# Substitutions in a nanobody against a DUF1330 protein

The target is a DUF1330 domain-containing protein from Pseudomonadota.

Target sequence: MTAYWIAHVTVLDPAKYKDYTDIAPLAFRKFGAVFLARGGASQSLEGESFERHVVIRFDDMQTALACYHSPEYQAAKSKRDGHCRAQIAIVEGLEG

Starting nanobody, numbered sequentially like the target: EVQLVESGGGLVQAGGSLRLSCVASGITVSGRLMAWYRQPPGNERDWVATIAIRNTYYADSVKGRFTVSRDNAKNTLYLQMNSLEPEDTATYYCWDFDASIWGQGTLVTVSS

Here is the predicted structure of the unmutated complex.
């Protein structure tokens, strides 16, 4: 079952956040991830508003979780700690 | 080619106001994640303010005194600085997230 990594981000210090976005794709590539949306134009309709949204497809839930917990991703995440507010969930896709 | 050119710096008395400008070329400022930074003499560059599509965010040290804005018709980002303090003395830079470029900076000196 395909899985989707969905992130909503408020960027506070964007130069420091760029340090994260520069190296995180290395981790995502190792786990076969494909960006479907990455900081494109967006419209907040209801609830808490975020300006940056990311959608990444993985082959399955286990692969997405392995990426998140990997040393490579955790090193990248440390670059964004304190410089953004992020809500990240991994959701199983529909049967396909 | 993307370029950012800051201006509007100068010498001002404590308590005064200045408005800095950052004129962009090679990009349109509309809808872009952009920010102001400052580098005090002999110190590291510090984040000041961020303007995103709908919202603005500020460092605690400037909140309530500084306002970031943009004028899409003039392709310009602004930093309005009020109630200036000597600690605000720095070279101010604008920065664009997607292009990952800095301008040359504009010097602000606040005298007591």
């Amino acid at each position: 079952m395909t899985a989707y990594w969905i992130a909503h981000v408020t960027v506070l210090d964007p130069a420091k956040y760029k340090d994260y976005t520069d190296i995180a794709p290395l981790a995502f590539r190792k786990f076969g991830a494909v960006f479907l949306a990455r900081g494109g134009a967006s419209q907040s309709l209801e609830g808490e508003s975020f300006e940056r949204h990311v959608v990444i497809r993985f082959d399955d839930m286990q692969t997405a979780l392995a990426c998140y917990h990997s040393p490579e991703y955790q090193a990248a995440k440390s670059k964004r700690d304190g410089h953004c507010r992020a809500q990240i969930a991994i959701v199983e896709g529909l049967e396909g | 080619e993307v370029q950012l050119v800051e201006s509007g710096g100068g010498l001002v008395q404590a308590g005064g106001s200045l408005r800095l400008s950052c004129v962009a070329s090679g990009i349109t400022v509309s809808g872009r994640l952009m920010a102001w930074y400052r580098q005090p003499p002999g110190n590291e560059r510090d984040w000041v303010a961020t303007i995103a599509i709908r919202n603005t965010y500020y460092a605690d040290s400037v909140k309530g005194r500084f306002t970031v804005s943009r004028d899409n018709a003039k392709n310009t980002l602004y930093l309005q600085m009020n109630s200036l303090e000597p600690e605000d003395t720095a070279t101010y830079y604008c920065w664009d997230f997607d292009a990952s470029i800095w301008g040359q900076g504009t010097l602000v000196t606040v005298s007591s």

All structures and effects on binding here are computed estimates, untested by experiment.

## Round 1: Y57R and F97L

Following Y57R and F97L, the binder is predicted to bind far less tightly than the starting design, which remains the current lead. Tyr57, in CDR2, rests against target Thr10, Leu12 and Glu51 and hydrogen-bonds to Glu51. Phe97, in CDR3, lies against target Pro14, Tyr17 and Lys18. With both rings replaced, no reliable complex emerges, and the blame cannot be divided.

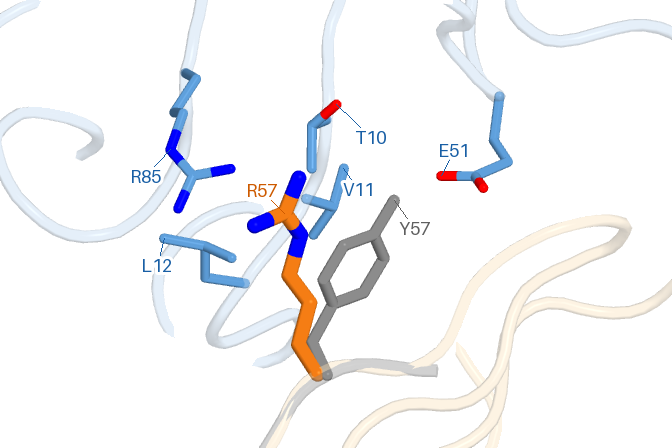
Y57R overlaid on the earlier pose near target Thr10, Leu12, Glu51 and Arg85, with the old side chain gray, the new one orange and target residues blue. Only one of the repeated predictions is pictured each time, with dashes for its possible hydrogen bonds; a bond that most other predictions lack is treated as absent in the text.

## Round 2: F97L

F97L alone is a predicted loss for binding, and the model cannot place the binder with confidence. Leucine is still hydrophobic, but it probably covers the helical patch of target Pro14, Tyr17 and Lys18 less well than a broad, flat ring.

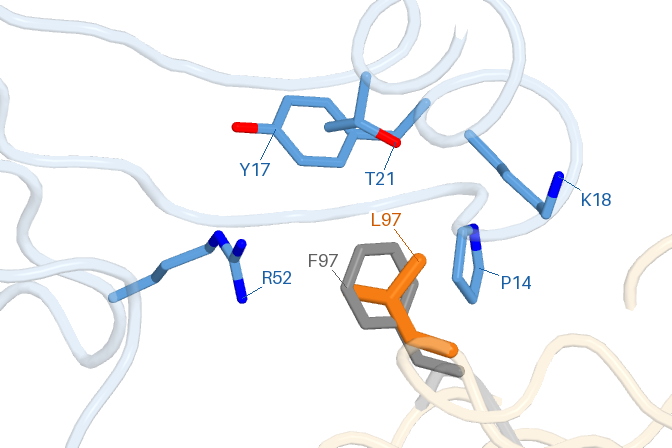
F97L beside target Pro14, Tyr17 and Lys18.

## Round 3: R54F and S100V

Together, R54F and S100V reduce predicted affinity. Arg54, in CDR2, only grazes target Gln43, Ser44 and Glu51, while Ser100, in CDR3, brushes target Lys18. Both substitutions put hydrophobic groups near polar ones, but the old contacts are too faint to explain the loss, and the variant has no dependable pose.

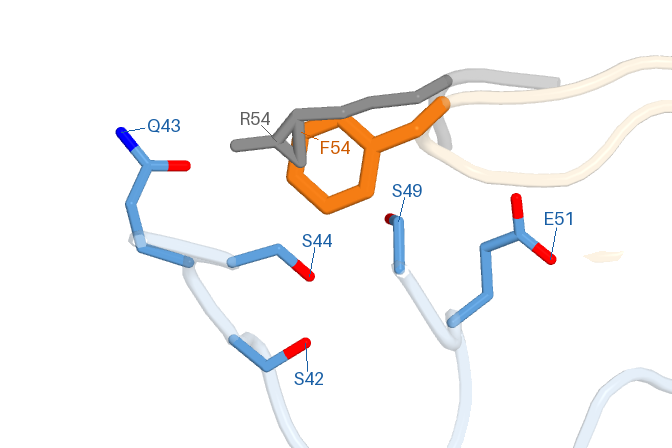
R54F overlaid on the earlier pose near target Gln43, Ser44 and Glu51.

## Round 4: Y57D

Computationally, the binder carrying Y57D binds far more favorably than the starting design, and it becomes the current lead. Asp57 gives up the tyrosine's contacts with target Thr10 and Glu51, keeps Leu12, and forms a salt bridge with Arg85. The backbone of binder Ile53 also gains a hydrogen bond to target Glu51. Pairing opposite charges here seems to be worth more than the ring's larger surface.

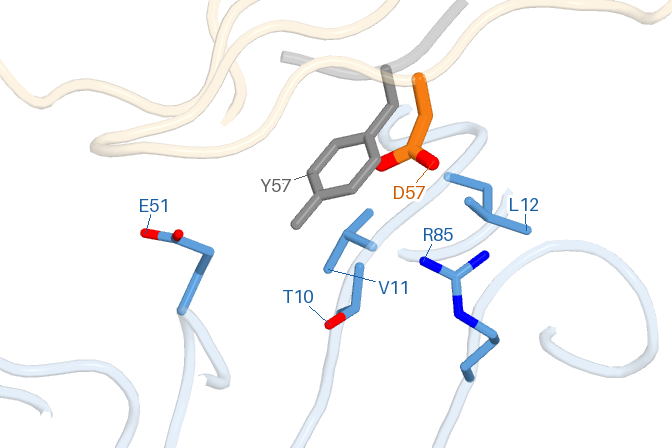
Y57D among target Thr10, Leu12, Glu51 and Arg85.

## Round 5: T50I and W95Y

The thing to know about T50I with W95Y is that the pair greatly weakens the predicted interaction. In the current lead, Thr50 of CDR2 hydrogen-bonds to the backbone of target Leu12 and touches Pro14. Trp95 of CDR3 covers target Pro14, Ala15 and Lys18. Isoleucine lacks the hydroxyl and tyrosine offers a smaller ring, so either could explain why no convincing complex forms.

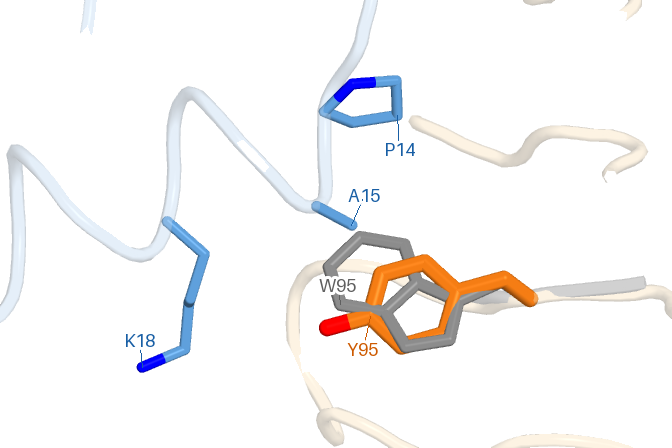
W95Y overlaid on the earlier pose beside target Pro14, Ala15 and Lys18.

## Round 6: L33I and T50S

Following L33I and T50S, the binder is expected to bind much less tightly, and its placement becomes uncertain. Leu33, in CDR1, sits against target Val11 and Pro14, and isoleucine changes its branching. Serine keeps the hydroxyl of binder Thr50 but loses the methyl group, which may help fill the space beside target Pro14. Both substitutions are conservative, and this round cannot separate them.

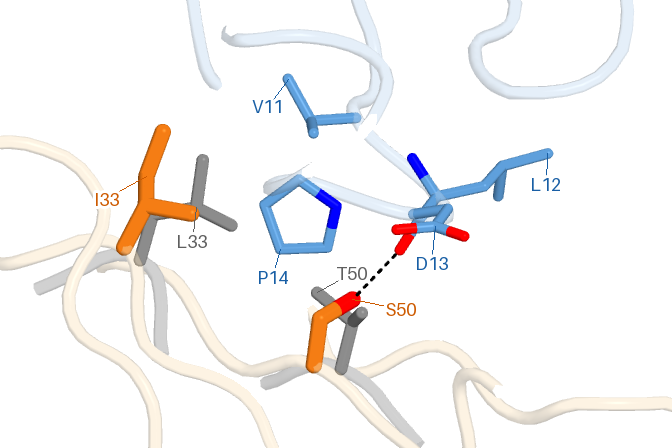
T50S and L33I beside target Val11, Leu12, Asp13 and Pro14.

## Round 7: R54S

R54S is roughly binding-neutral in the prediction and is not carried forward. In the current lead, Arg54 hydrogen-bonds to target Glu51 through its backbone, whereas Ser54 merely skims target Ser49. The long, charged side chain appears to contribute little.

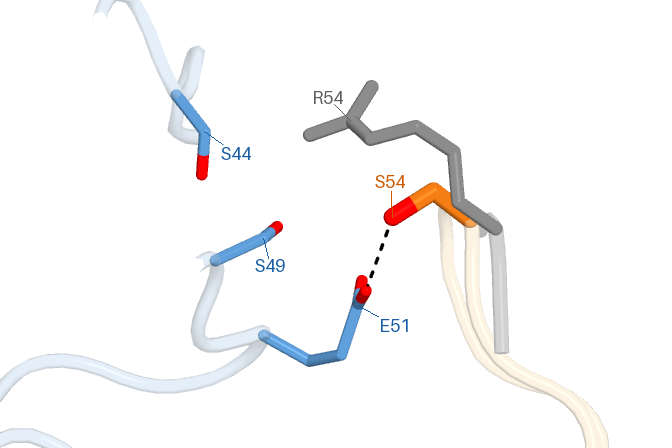
R54S near target Ser44, Ser49 and Glu51.

## Round 8: F97Y and S100Y

For the modeled complex, F97Y with S100Y is a strongly affinity-reducing change. The binder adopts a different pose. Residue 97 leaves target Pro14, Tyr17 and Lys18 to lie against Phe31 and hydrogen-bond to the backbone of Lys30. Residue 100 leaves target Lys18 and scarcely reaches Pro71. The added bulk may not fit the original site, though either tyrosine could be responsible.

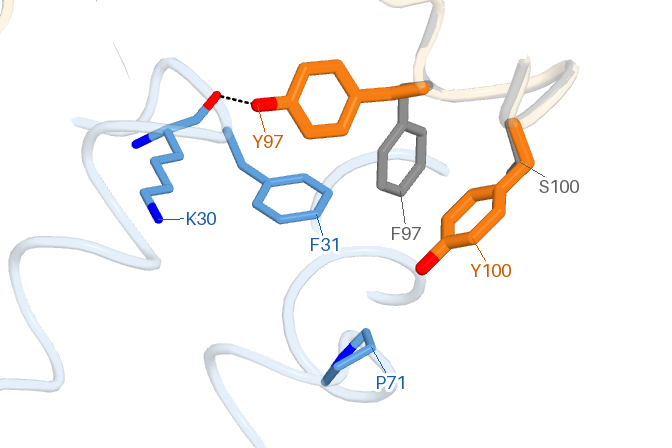
F97Y and S100Y near target Lys30, Phe31 and Pro71, with the old binder overlaid on the new pose.

## Round 9: F97L

Computationally, F97L, now made alongside Asp57, compares very unfavorably with the current lead. As in round 2, replacing the ring that meets target Pro14, Tyr17 and Lys18 leaves no trustworthy pose. The charge pairing available in CDR2 apparently cannot make up for it.

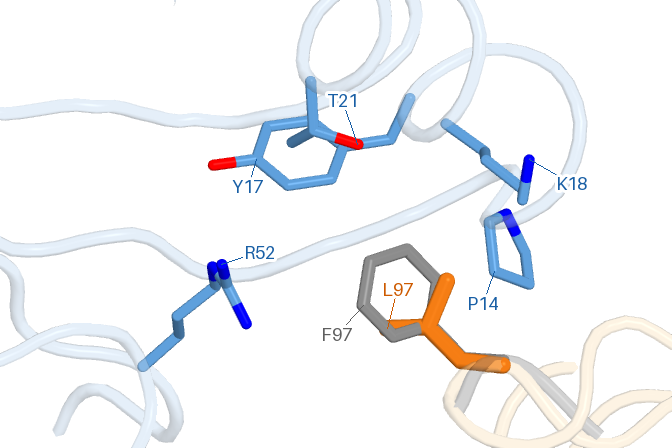
F97L next to target Pro14, Tyr17, Lys18 and Thr21.

## Round 10: F97Q

The thing to know about F97Q is that it sharply weakens the modeled interaction, leaving the binder's position unresolved. Glutamine is flexible and polar, a poor substitute for a ring against target Pro14 and Tyr17. Taken with the leucine results, this suggests that binder position 97 needs an aromatic side chain.

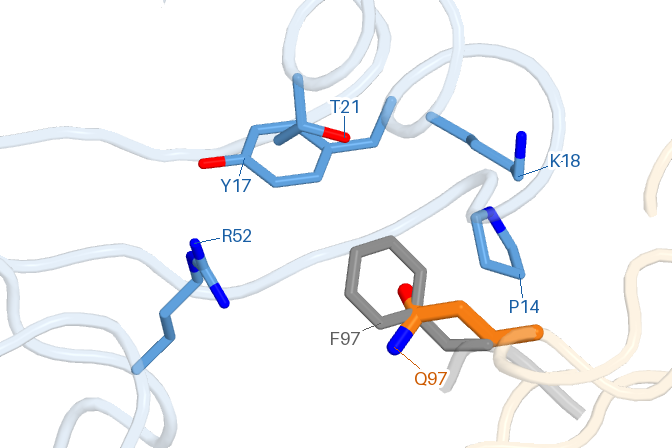
F97Q next to target Pro14, Tyr17 and Lys18.

## Round 11: A52R and R54K

Following A52R and R54K, the binder is predicted to bind less tightly. Ala52, in CDR2, touches only target Glu51. Arg52 forms a salt bridge with that residue, reaches Thr10 and hydrogen-bonds to the backbone of Val11. However, Lys54 holds no lasting contact, binder Thr50 loses target Pro14, and binder Asn55 no longer packs against Glu51. The new salt bridge may come at the expense of the surrounding fit.

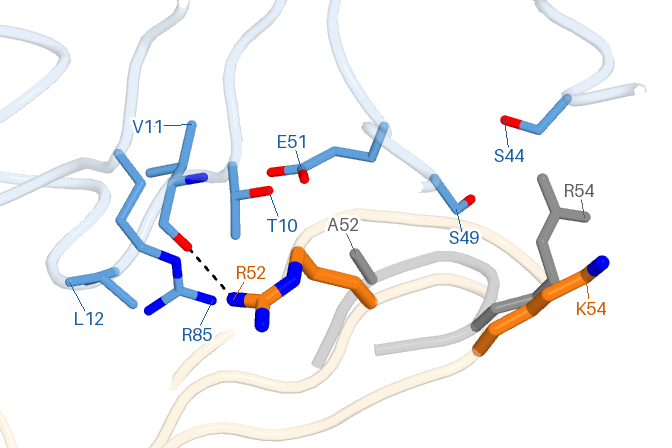
A52R and R54K near target Thr10, Val11, Ser49 and Glu51.

## Round 12: T50I

T50I alone is a large predicted loss for binding, with no credible pose. Isoleucine is branched like threonine, but it is bulkier and cannot hydrogen-bond to the backbone of target Leu12. This substitution is enough to account for round 5, so the effect of W95Y remains unknown. If serine caused the loss in round 6, both the hydroxyl and the shape of threonine matter.

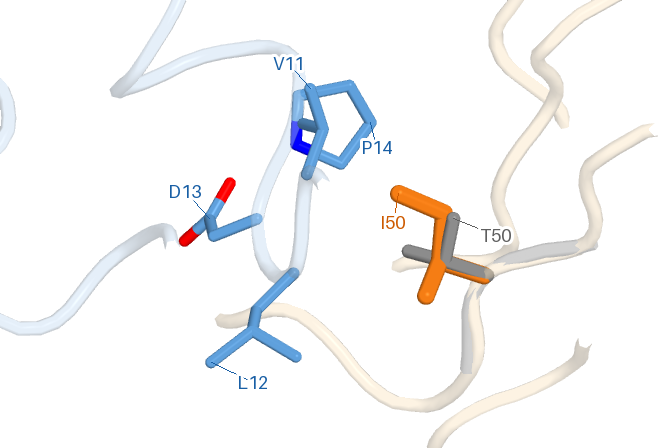
T50I overlaid on the earlier pose beside target Leu12, Asp13 and Pro14.

## Round 13: D57I

D57I is predicted to be a strongly affinity-reducing change, and the complex is no longer well defined. Isoleucine could in principle pack against target Leu12, but it cannot pair with Arg85 as aspartate does, or hydrogen-bond to Glu51 as tyrosine did. Hydrophobic contact alone seems insufficient here.

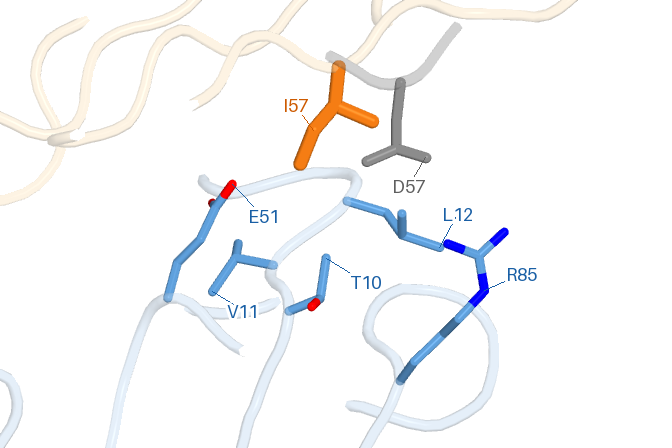
D57I among target Leu12, Glu51 and Arg85.

## Round 14: R54Y and F97Y

Computationally, the binder carrying R54Y and F97Y binds more favorably and takes over as the current lead. Tyr54 keeps the main-chain hydrogen bond to target Glu51, lies against Ser44, Ser49 and Glu51, and hydrogen-bonds to the backbone of Ser44. Tyr97 preserves the ring contacts with target Pro14, Tyr17 and Lys18 and adds a hydrogen bond to Thr21. Binder Asn55 loses its packing against Glu51.

Either tyrosine could supply the gain. Since Tyr97 fits the original site here, S100Y becomes the likelier cause of the displacement in round 8.

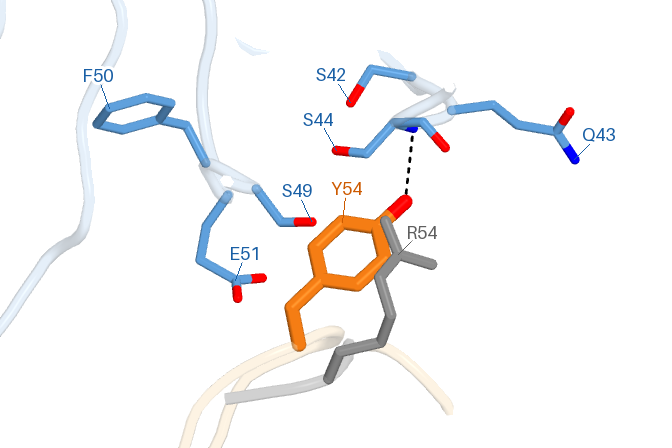
R54Y beside target Ser44, Ser49 and Glu51.

## Round 15: L33I and A52Q

The thing to know about L33I with A52Q is that the pair strengthens the predicted interaction, so both join the current lead. Ile33 meets target Val11 and Pro14 just as leucine did. Gln52 keeps the contact with target Glu51 and extends to Val11, hydrogen-bonding to its backbone. Binder Asn55 now packs against target Thr10 and Glu51 and hydrogen-bonds to the backbone of Ser49.

The new contacts point toward glutamine, although it is not tested alone. The tolerance of Ile33 also shifts suspicion for round 6 onto T50S.

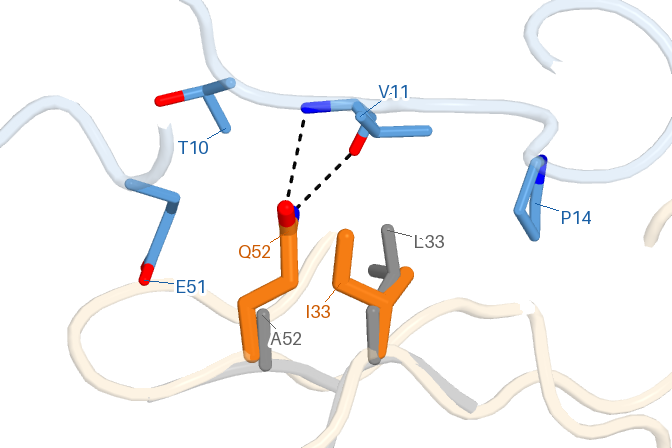
L33I and A52Q beside target Thr10, Val11, Pro14 and Glu51.

## Round 16: I53Q and D57Y

Following I53Q and D57Y, the binder is expected to bind less tightly. Tyr57 recovers its original contacts with target Thr10 and Glu51 but forfeits the salt bridge to Arg85. Binder Gln53 and Tyr54 gain hydrogen bonds to the backbone of target Ser42, while Tyr54 loses Ser49 and binder Asn55 loses Thr10 and Ser49. Round 4 makes the missing aspartate the likely cause, though Gln53 may contribute.

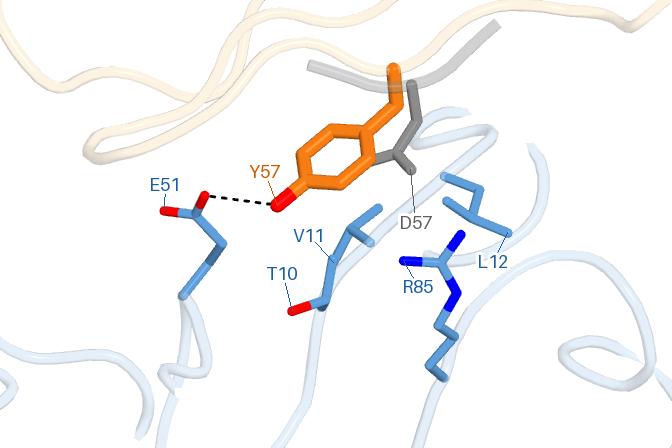
D57Y among target Thr10, Leu12, Glu51 and Arg85.

## Round 17: I33L and Y54A

I33L with Y54A is about binding-neutral in the model, and the current lead stays. Leu33 retains target Val11 and Pro14. Ala54 sheds the ring's contacts but keeps the main-chain hydrogen bond to target Glu51. Binder Gln52 trades target Val11 for a hydrogen bond to the backbone of Glu51, Ile53 gains packing against Glu51, and Asn55 loses Thr10. The loop seems able to compensate, so neither the Tyr54 ring nor the bond to Val11 looks essential.

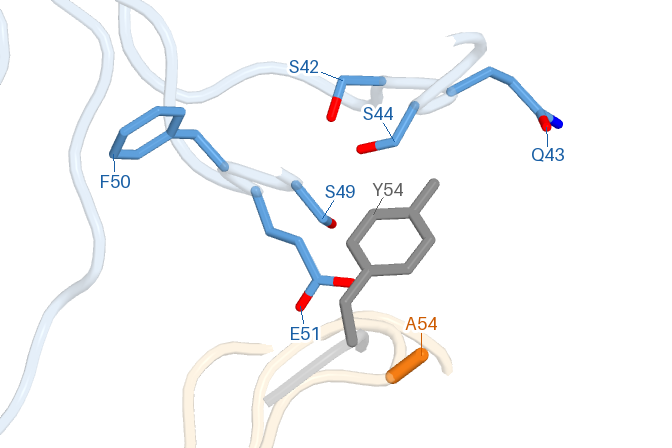
Y54A near target Ser44, Ser49 and Glu51.

## Round 18: Q52N and Y54F

For the modeled complex, Q52N with Y54F is a strongly affinity-reducing change. The shorter Asn52 touches target Glu51 but no longer reaches Val11. Phe54 still lies against target Ser44, Ser49 and Glu51, yet loses its hydrogen bonds to Ser44 and Glu51. Binder Ile53 also loses its backbone bond to Glu51, and Asn55 loses target Thr10 and Ser49. Because alanine is tolerated at 54, the missing hydroxyl alone is an unlikely explanation. Shortening residue 52 may unsettle the whole loop.

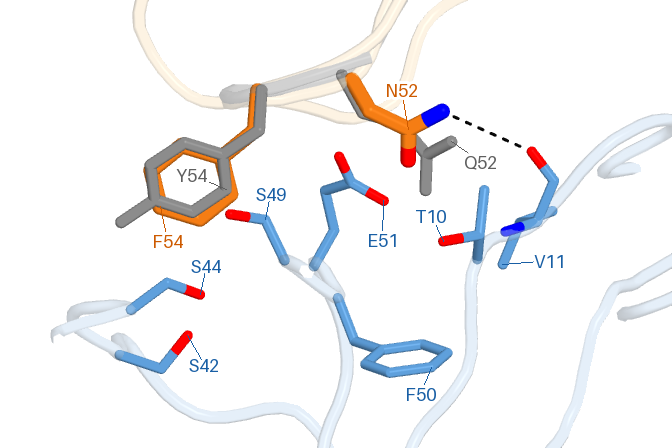
Y54F and Q52N near target Val11, Ser44, Ser49 and Glu51.

## Round 19: Q52A and Y54R

Computationally, the binder carrying Q52A and Y54R, both starting residues, binds far less favorably than the current lead. Ala52 touches only target Glu51, and Arg54 makes no persistent contact. Binder Ile53 and Asn55 lose their backbone hydrogen bonds to Glu51, and Asn55 also leaves target Thr10. Framework Trp102 gains contact with target Ala15, apparently to little benefit. As in round 18, replacing Gln52 coincides with a looser hold on Glu51, though position 54 changes both times too.

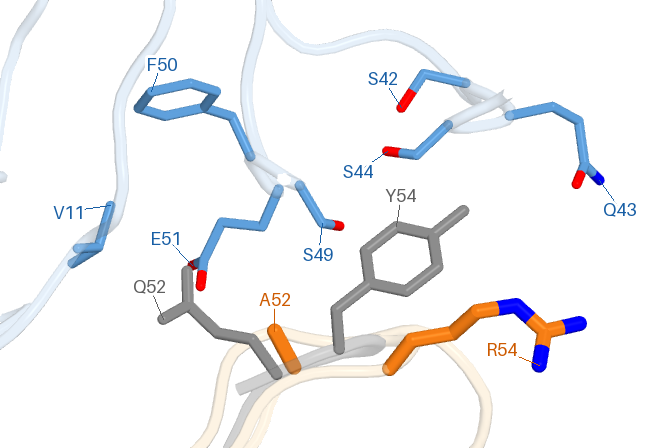
Y54R and Q52A near target Val11, Ser44, Ser49 and Glu51.

## What this target wants from a binder

The best design is the one from round 15, carrying L33I, A52Q, R54Y, Y57D and F97Y. Its interface is modeled with confidence, and it is predicted to bind far better than the starting nanobody.

Final sequence: EVQLVESGGGLVQAGGSLRLSCVASGITVSGRIMAWYRQPPGNERDWVATIQIYNTDYADSVKGRFTVSRDNAKNTLYLQMNSLEPEDTATYYCWDYDASIWGQGTLVTVSS

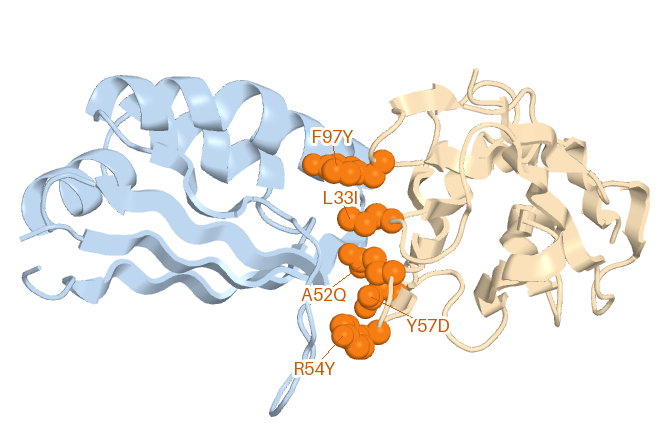
The final complex, with the target pale blue, the binder pale orange and the side chains that differ from the start shown as orange spheres.

The predictions favor a binder that surrounds target Val11 through Ala15. Binder position 33 accepts leucine or isoleucine against Val11 and Pro14, while position 50 favors threonine, which hydrogen-bonds to the Leu12 backbone. Binder Ala35, Tyr37, Trp47 and Trp95 complete this surface, although none is varied alone. Position 97 favors phenylalanine or tyrosine against target Pro14, Tyr17 and Lys18, with tyrosine also reaching Thr21.

In CDR2, the clearest predicted gain comes from aspartate at 57, paired with target Arg85. The models also favor glutamine at 52 within a loop whose backbone, from 53 to 55, hydrogen-bonds to target Glu51. Position 54 is more permissive, with tyrosine in the best design but small side chains tolerated.

The predictions argue against leucine or glutamine at binder position 97, isoleucine at 50, and giving up Asp57. With less certainty, since these come from paired substitutions, they also disfavor serine at 50, a bulky ring at 100, and exchanging Gln52 for a shorter residue.